The antibody Fv covered a patch on a DUF424 domain-containing protein from Nanoarchaeota, where charged and aliphatic helical side chains lie beside a strand bearing an aromatic ring. Structures and binding changes were all computed, not measured, with each variant judged by a prediction model's score for its interface.

Target: MIFLKKIESKDGLILILCDKDLYGKEFSEGEVVISINDFYIGEEVNEVEPSILEEAIMINAIGKEAIDILIKNSILKDDDIGEIRYVKGVPYIFIVKDEV

Starting Fv: VH: EVQLVESGGGLVKPGGSLKLSCAASGFTYDYFYPSWVRQTPEKRLEWVAMITGREDRIYYPDSVKGRFTISRDNAKNTLYLQMSSLRSEDTAMYYCARHDVLEARMYWGQGTLVTVSA VL: DIQMTQSPASQSASLGESVTITCLASQTIKFNVAWYQQKPGKSPQLLIYAISNAQDGVPSRFSGSGSGTKFSFKISSLQAEDFVSYYCQQLRRPPYTFGGGTKLEIK

Folding the sequences together gives this model.
């Protein structure tokens, strides 16, 4: 179960995917701090429509389930896996699509 | 809990063949990057076969290419290494390993010993 | 393939001292380095991943640093059980290659 938040910007669709069970938690390591506050609340889903993932110009994903959705839908491929980052064992990634 | 258990090692003469198996359990995702890694008597760690996640690309170093074949049976959650034309330099502890792409780390079995000796 | 050059190959030290092991990658691996401890007769055990993230249960005397192509693994206040072997590994791009190893010996 994840939160899916859709943000329409002047440049296109932005998606925020965050594992629901991370809500209210804060993770820090060195200079990196991630606080899962109300900004991350969105529609509760287990899956995301592939067309929305493909349309988005930016995707911010936090948590194993959120990132697994990106891998399942081929948004992250084998060559992209090395871009996943971590804070206190929590995986996260920010994707910016260049072709728009 | 993640577990990897290798089997099939043993003593074989040069030119012989062996098939190694690795049973896996406790993995949540089906796209872990399975591999075989060997440790030589000199304690060097060498990868000898790898399957990449969802694209199923297979890699072998030149030292084993054409002699070793990695395969997997996802229904049995088992990884295989078919070894042929074995040489004395193939003597090593053979580990089954899987890359957890969400945590950027590798899980290891306890190994199975292959000894190639006349 | 990305080559990992690990140094030193061996190091002598005393209890309570600190040691640093270095790995150099042949091309950038950004942050995708892991460090393993291997005790005699056992498989490698992960200690540090993604430069500086400690695996659960790893003592605080183990730490990692670096970026890009140069990475360091440090053991502070050496304990008797620390005099074993250590390996780095890159996890940036398949195949996931290893450093040559460092054997830590008690003086």
């Amino acid at each position: 179960m994840i939160f899916l938040k859709k943000i329409e910007s002047k440049d296109g669709l932005i998606l925020i995917l965050c594992d629901k069970d991370l809500y209210g938690k804060e993770f820090s390591e060195g200079e990196v701090v991630i606080s899962i506050n109300d900004f991350y609340i969105g529609e509760e889903v287990n899956e995301v429509e592939p067309s929305i993932l493909e349309e988005a110009i930016m995707i911010n994903a936090i948590g194993k389930e959120a990132i697994d959705i990106l891998i399942k839908n081929s948004i992250l491929k084998d060559d992209d896996i090395g871009e996943i980052r971590y804070v206190k064992g929590v995986p996260y990634i920010f994707i910016v699509k260049d072709e728009v | 809990e993640v577990q990897l258990v290798e089997s099939g090692g043993g003593l074989v003469k040069p030119g012989g063949s062996l098939k190694l198996s690795c049973a896996a359990s406790g993995f949540t995702y089906d796209y872990f990057y399975p591999s075989w890694v060997r440790q030589t008597p000199e304690k060097r760690l060498e990868w000898v076969a790898m399957i990449t996640g969802r694209e199923d690309r297979i890699y072998y170093p030149d030292s084993v290419k054409g002699r070793f074949t990695i395969s997997r049976d996802n229904a049995k959650n088992t990884l295989y290494l078919q070894m042929s034309s074995l040489r004395s330099e193939d003597t090593a502890m053979y580990y089954c390993a899987r890359h957890d792409v969400l945590e950027a780390r590798m899980y290891w079995g306890q190994g199975t010993l292959v000894t190639v000796s006349a | 393939d990305i080559q990992m050059t690990q140094s030193p190959a061996s190091q002598s030290a005393s209890l309570g001292e600190s040691v640093t092991i270095t790995c150099l990658a042949s091309q950038t691996i950004k942050f995708n380095v892991a460090w393993y401890q291997q005790k005699p007769g056992k498989s490698p055990q992960l200690l540090i991943y993604a430069i500086s993230n400690a695996q659960d249960g790893v003592p605080s005397r183990f730490s990692g640093s670096g970026s890009g192509t140069k990475f360091s693994f440090k053991i502070s206040s050496l304990q008797a059980e620390d005099f074993v072997s250590y390996y780095c590994q890159q996890l940036r791009r398949p195949p996931y290659t290893f450093g040559g190893g460092t054997k830590l010996e008690i003086k």

Numbering is sequential along each chain. H: and L: mark heavy- and light-chain residues, and target residues have no prefix. Initially, the heavy chain covered Lys64 through Ile81 and reached Tyr86, while the light chain covered Gly82 through Tyr86 and reached Glu29. Each candidate was compared with the baseline, the best design up to that point.

## Candidate 1

H:Tyr29Asn left computed binding about the same. This CDR-H1 tyrosine had only grazed Lys64, Glu65 and Asp68, so there was probably little to lose. Asparagine made no steady contact, although H:Arg54 gained a salt bridge to Asp68. The baseline stayed.

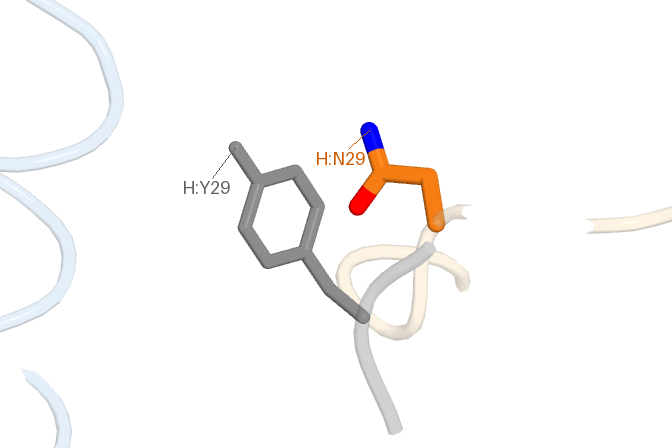
H:Tyr29Asn, with the old binder laid onto the new pose and no target residue near enough to draw; close-ups show old side chains gray, new ones orange and target residues blue. Only one of the repeated predictions is pictured each time, with dashes for its possible hydrogen bonds; only those that persist from model to model count as bonds in the text.

## Candidate 2

L:Phe31Ile was predicted to be damaging. The CDR-L1 ring had lain against Glu83, Ile84 and Arg85, and the variant could not be placed confidently. A shorter, branched side chain presumably could not cover that stretch as a flat ring did.

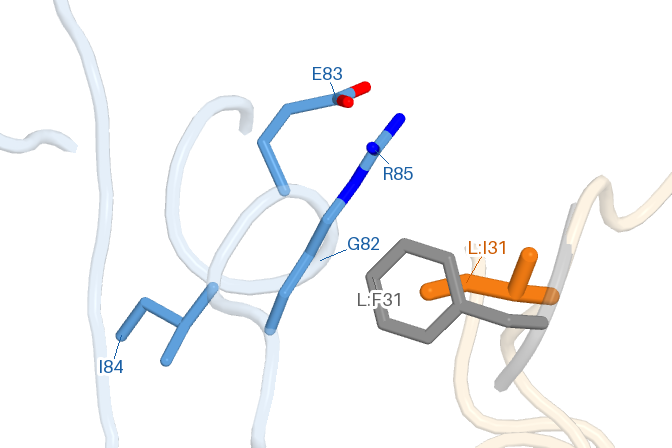
L:Phe31Ile with Gly82, Glu83, Ile84 and Arg85.

## Candidate 3

L:Asn53His, in CDR-L2, was predicted to be tolerated. Histidine preserved the hydrogen bond to Glu29 and also packed against it. Either donor apparently served, and asparagine remained in the baseline.

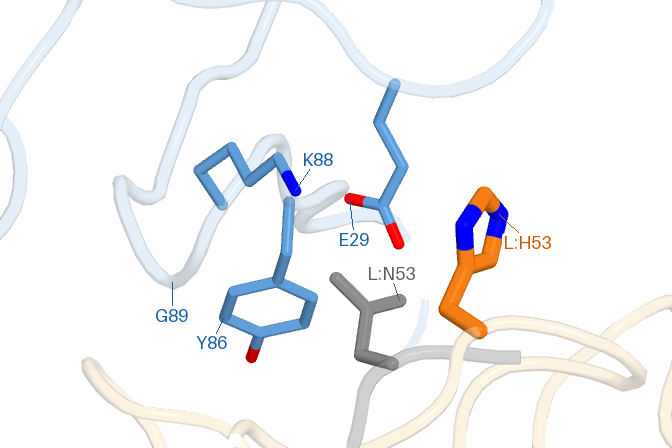
L:Asn53His with Glu29, Tyr86, Lys88 and Gly89.

## Candidate 4

With H:Glu103Leu and L:Arg93Asn together, computed binding fell sharply. The CDR-H3 glutamate had packed against Lys64 and formed a salt bridge with it, whereas the CDR-L3 arginine had only brushed Asp79. No reliable pose emerged. The glutamate had more to lose, but this pair alone could not assign blame.

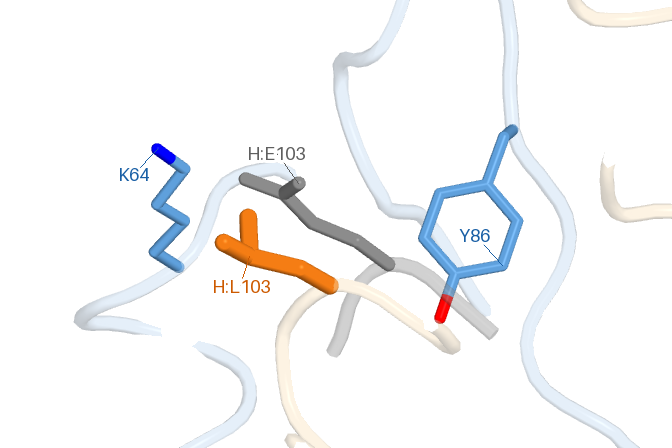
H:Glu103Leu with Lys64 and Tyr86.

## Candidate 5

H:Tyr29Asp with H:Arg57Tyr was inferior by the score. The first replacement put a negative charge where tyrosine had skirted the acidic Glu65 and Asp68. The second removed the CDR-H2 partner in a salt bridge to Asp79. Either could have hurt, and the pose was too uncertain to interpret.

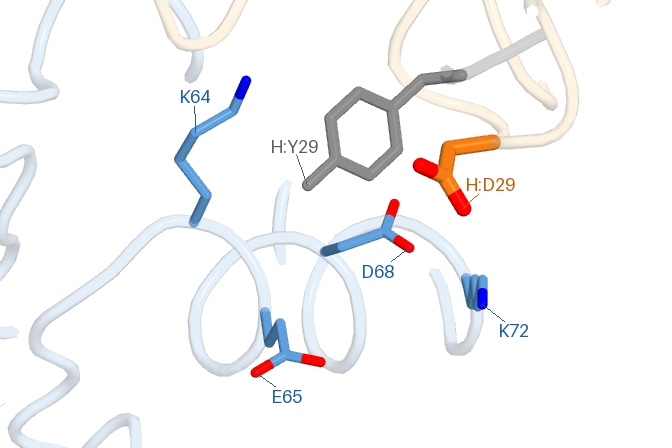
H:Tyr29Asp with Lys64, Glu65, Asp68 and Lys72.

## Candidate 6

H:Glu55Ala made no appreciable difference to the score. The CDR-H2 glutamate had packed against Asp78 despite their like charges, and alanine had no lasting contact. Relief of repulsion may have offset the lost packing. The baseline kept glutamate.

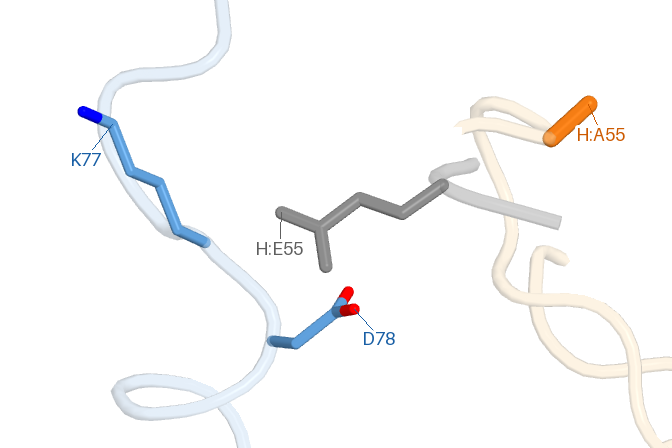
H:Glu55Ala with Lys77 and Asp78.

## Candidate 7

H:Glu103Leu alone was predicted to destabilize the complex severely, enough to account for candidate 4 without the light-chain change. The pose was again unresolved. Leucine offers Lys64 neither a countercharge nor a hydrogen bond, suggesting that a purely hydrophobic side chain was a poor match here.

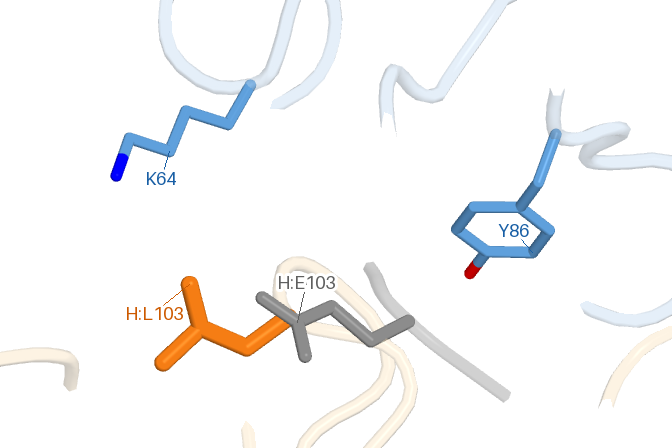
H:Glu103Leu, made alone, with Lys64 and Tyr86.

## Candidate 8

The H:Val101Leu variant was predicted to bind more weakly. This CDR-H3 valine had packed against Ile81 while its backbone hydrogen-bonded to Tyr86. The longer leucine may have crowded that arrangement, though no dependable pose was available to show it.

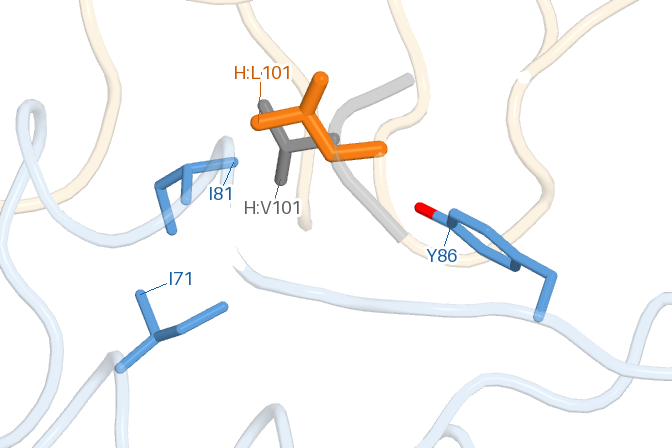
H:Val101Leu with Ile71, Ile81 and Tyr86.

## Candidate 9

Computed binding went down with H:Arg57Tyr alone. The salt bridge to Asp79 disappeared, and tyrosine merely grazed Asp78. A rigid, neutral ring seemed less suited to this acidic patch than a flexible, basic side chain.

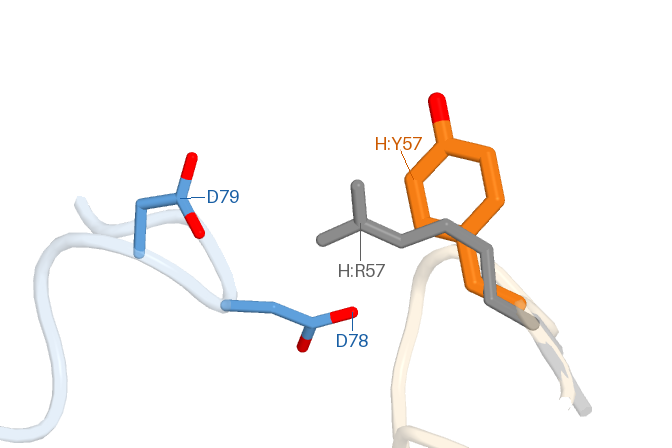
H:Arg57Tyr with Asp78 and Asp79.

## Candidate 10

H:Tyr31Phe and H:Glu55Trp were predicted to be tolerated as a pair. In CDR-H1, phenylalanine gave up tyrosine's hydrogen bond and packing with Asp68, kept Ile71 and reached Ile81. Tryptophan removed the like charge beside Asp78 and lay across Leu76, Lys77 and Asp78. Gains and losses may have cancelled, and neither replacement was kept.

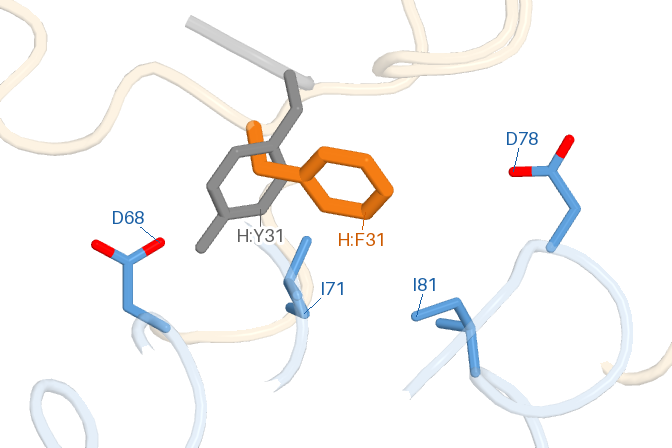
H:Tyr31Phe with Asp68, Ile71, Asp78 and Ile81.

## Candidate 11

H:Arg57Lys left the score essentially level, and the baseline stood. Lysine made no steady contact, while L:Tyr49 gained a hydrogen bond to the Gly89 backbone and L:Asn53 packed against Glu29. The lost salt bridge therefore may not fully explain tyrosine's penalty; keeping a positive charge near the aspartates may have been sufficient.

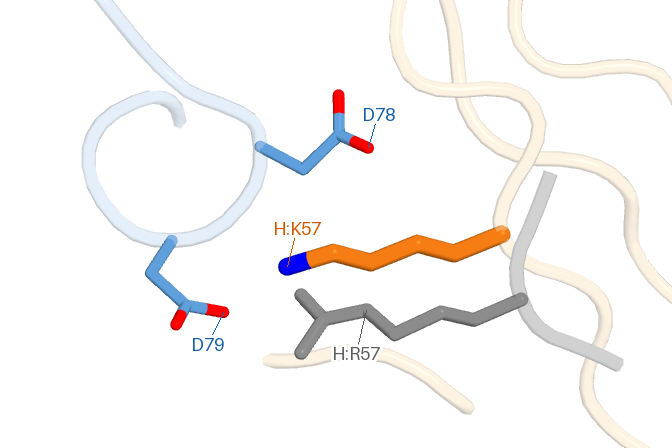
H:Arg57Lys with Asp78 and Asp79.

## Candidate 12

Combining L:Asn32Gly with L:Tyr49Asn was predicted to be very damaging. The CDR-L1 asparagine had packed against Gly82 and hydrogen-bonded to its backbone, while the framework tyrosine had rested on Tyr86. The model found no convincing pose. Both replacements removed material from contact points, but their separate costs remained unknown.

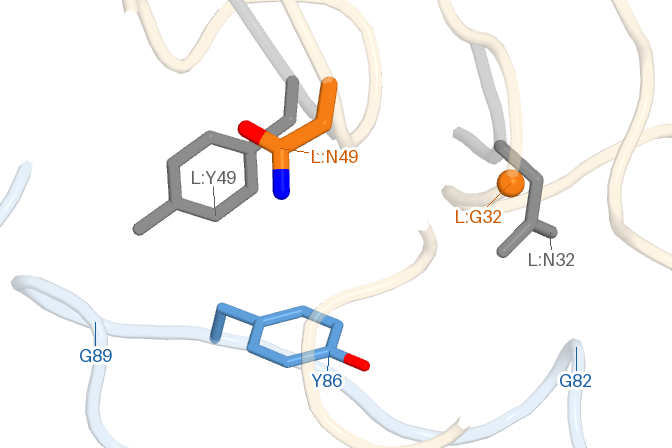
L:Asn32Gly and L:Tyr49Asn with Gly82, Tyr86 and Gly89.

## Candidate 13

H:Tyr33Phe with H:Ala104Pro was far superior by the score and became the baseline. In CDR-H1, phenylalanine lost the hydrogen bond to Asp78 but still packed against Asp78 and Ile81. In CDR-H3, proline retained alanine's contact with Tyr86 and added Gly89.

Elsewhere, the backbones of H:Arg54 and H:Glu55 gained hydrogen bonds to Asp78, and H:Glu103 stopped packing against Lys64. Removing the hydroxyl may have freed Asp78 to engage CDR-H2, or proline may have reshaped CDR-H3. Neither replacement was tested alone.

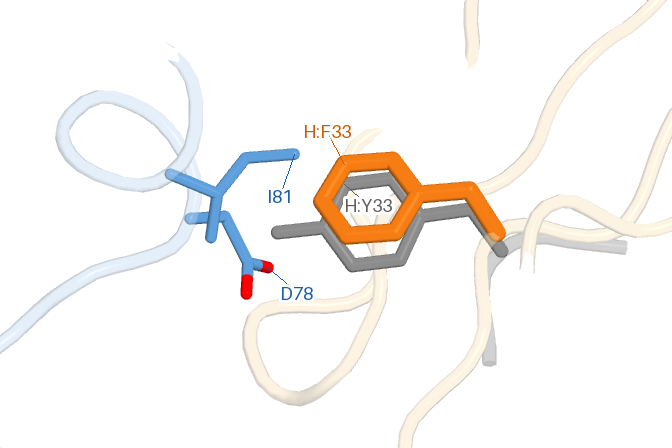
H:Tyr33Phe with Asp78 and Ile81.

## Candidate 14

Computed binding dropped steeply with L:Lys30Phe. The CDR-L1 lysine had formed a salt bridge with Glu83, whereas phenylalanine found no stable partner, and H:Pro104 lost its contact with Gly89. This position apparently needed charge complementarity, which a ring could not supply.

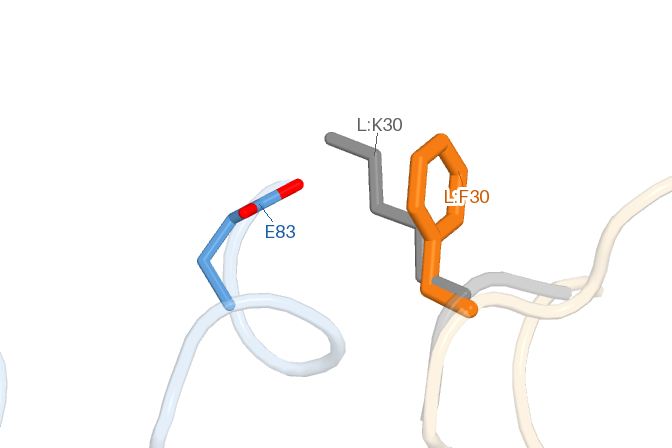
L:Lys30Phe with Glu83.

## Candidate 15

H:Arg57Lys with H:Glu103Thr was predicted to be neutral and was not adopted. This time lysine preserved the salt bridge to Asp79. Threonine only brushed Lys64 and Gly89, as glutamate did in this baseline. A negative charge thus seemed dispensable here, although the changed background complicated comparison with leucine.

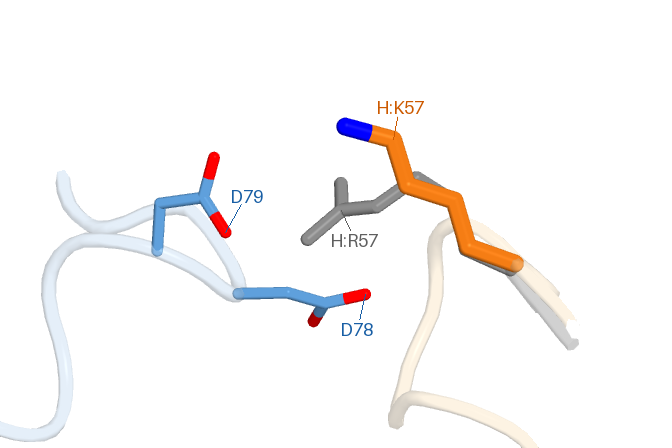
H:Arg57Lys with Asp78 and Asp79.

## Candidate 16

The H:Pro104Gly variant was predicted to bind more tightly and became the baseline. Proline had packed against Tyr86 and Gly89, yet glycine scarcely touched Tyr86, so those contacts did not explain the gain. Glycine may have allowed a backbone conformation that seated the rest of CDR-H3 better.

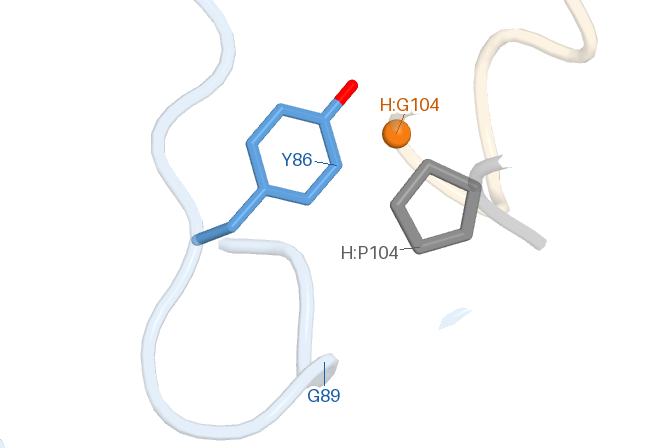
H:Pro104Gly with Tyr86 and Gly89.

## The final design and the target's preferences

The best design carried H:Tyr33Phe and H:Ala104Gly. It had a confidently modelled interface and was far superior to the start by the score.

Final Fv: VH: EVQLVESGGGLVKPGGSLKLSCAASGFTYDYFFPSWVRQTPEKRLEWVAMITGREDRIYYPDSVKGRFTISRDNAKNTLYLQMSSLRSEDTAMYYCARHDVLEGRMYWGQGTLVTVSA VL: DIQMTQSPASQSASLGESVTITCLASQTIKFNVAWYQQKPGKSPQLLIYAISNAQDGVPSRFSGSGSGTKFSFKISSLQAEDFVSYYCQQLRRPPYTFGGGTKLEIK

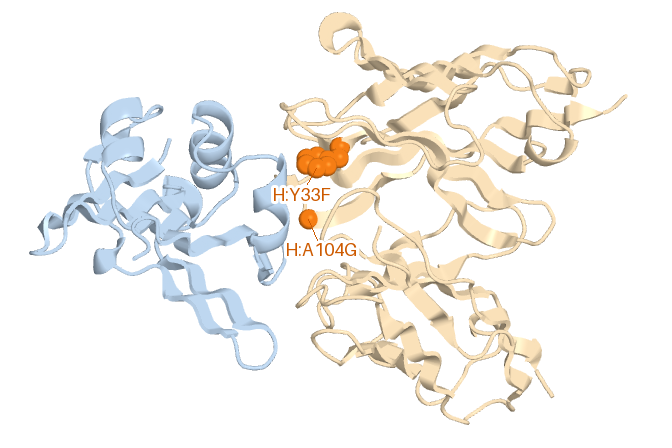
The final complex, with the target pale blue, the binder pale orange and side chains differing from the start as orange spheres.

The predictions favored surrounding Asp78 with hydrogen-bond donors, supplied in the final model by H:Tyr31, H:Thr52 and the backbone from H:Gly53 to H:Glu55. Beside it, Ile81 was covered by H:Tyr31, a phenylalanine at H:33 and a compact valine at H:101. Glycine was preferred to proline at H:104, and polar glutamate or threonine suited H:103, near Lys64.

Acidic sites favored basic partners: arginine or lysine at H:57 for Asp79, and L:Lys30 for Glu83, which L:Arg92 also engaged. The predictions further supported a ring at L:31 across Glu83 to Arg85, and keeping the pair of L:Asn32 at Gly82 and L:Tyr49 at Tyr86. H:29, H:55 and L:53 accepted some variation.

The changes to avoid, by these predictions, were aromatic residues at H:57 or L:30, leucine at H:101 or H:103, isoleucine at L:31, and shrinking L:32 and L:49 together.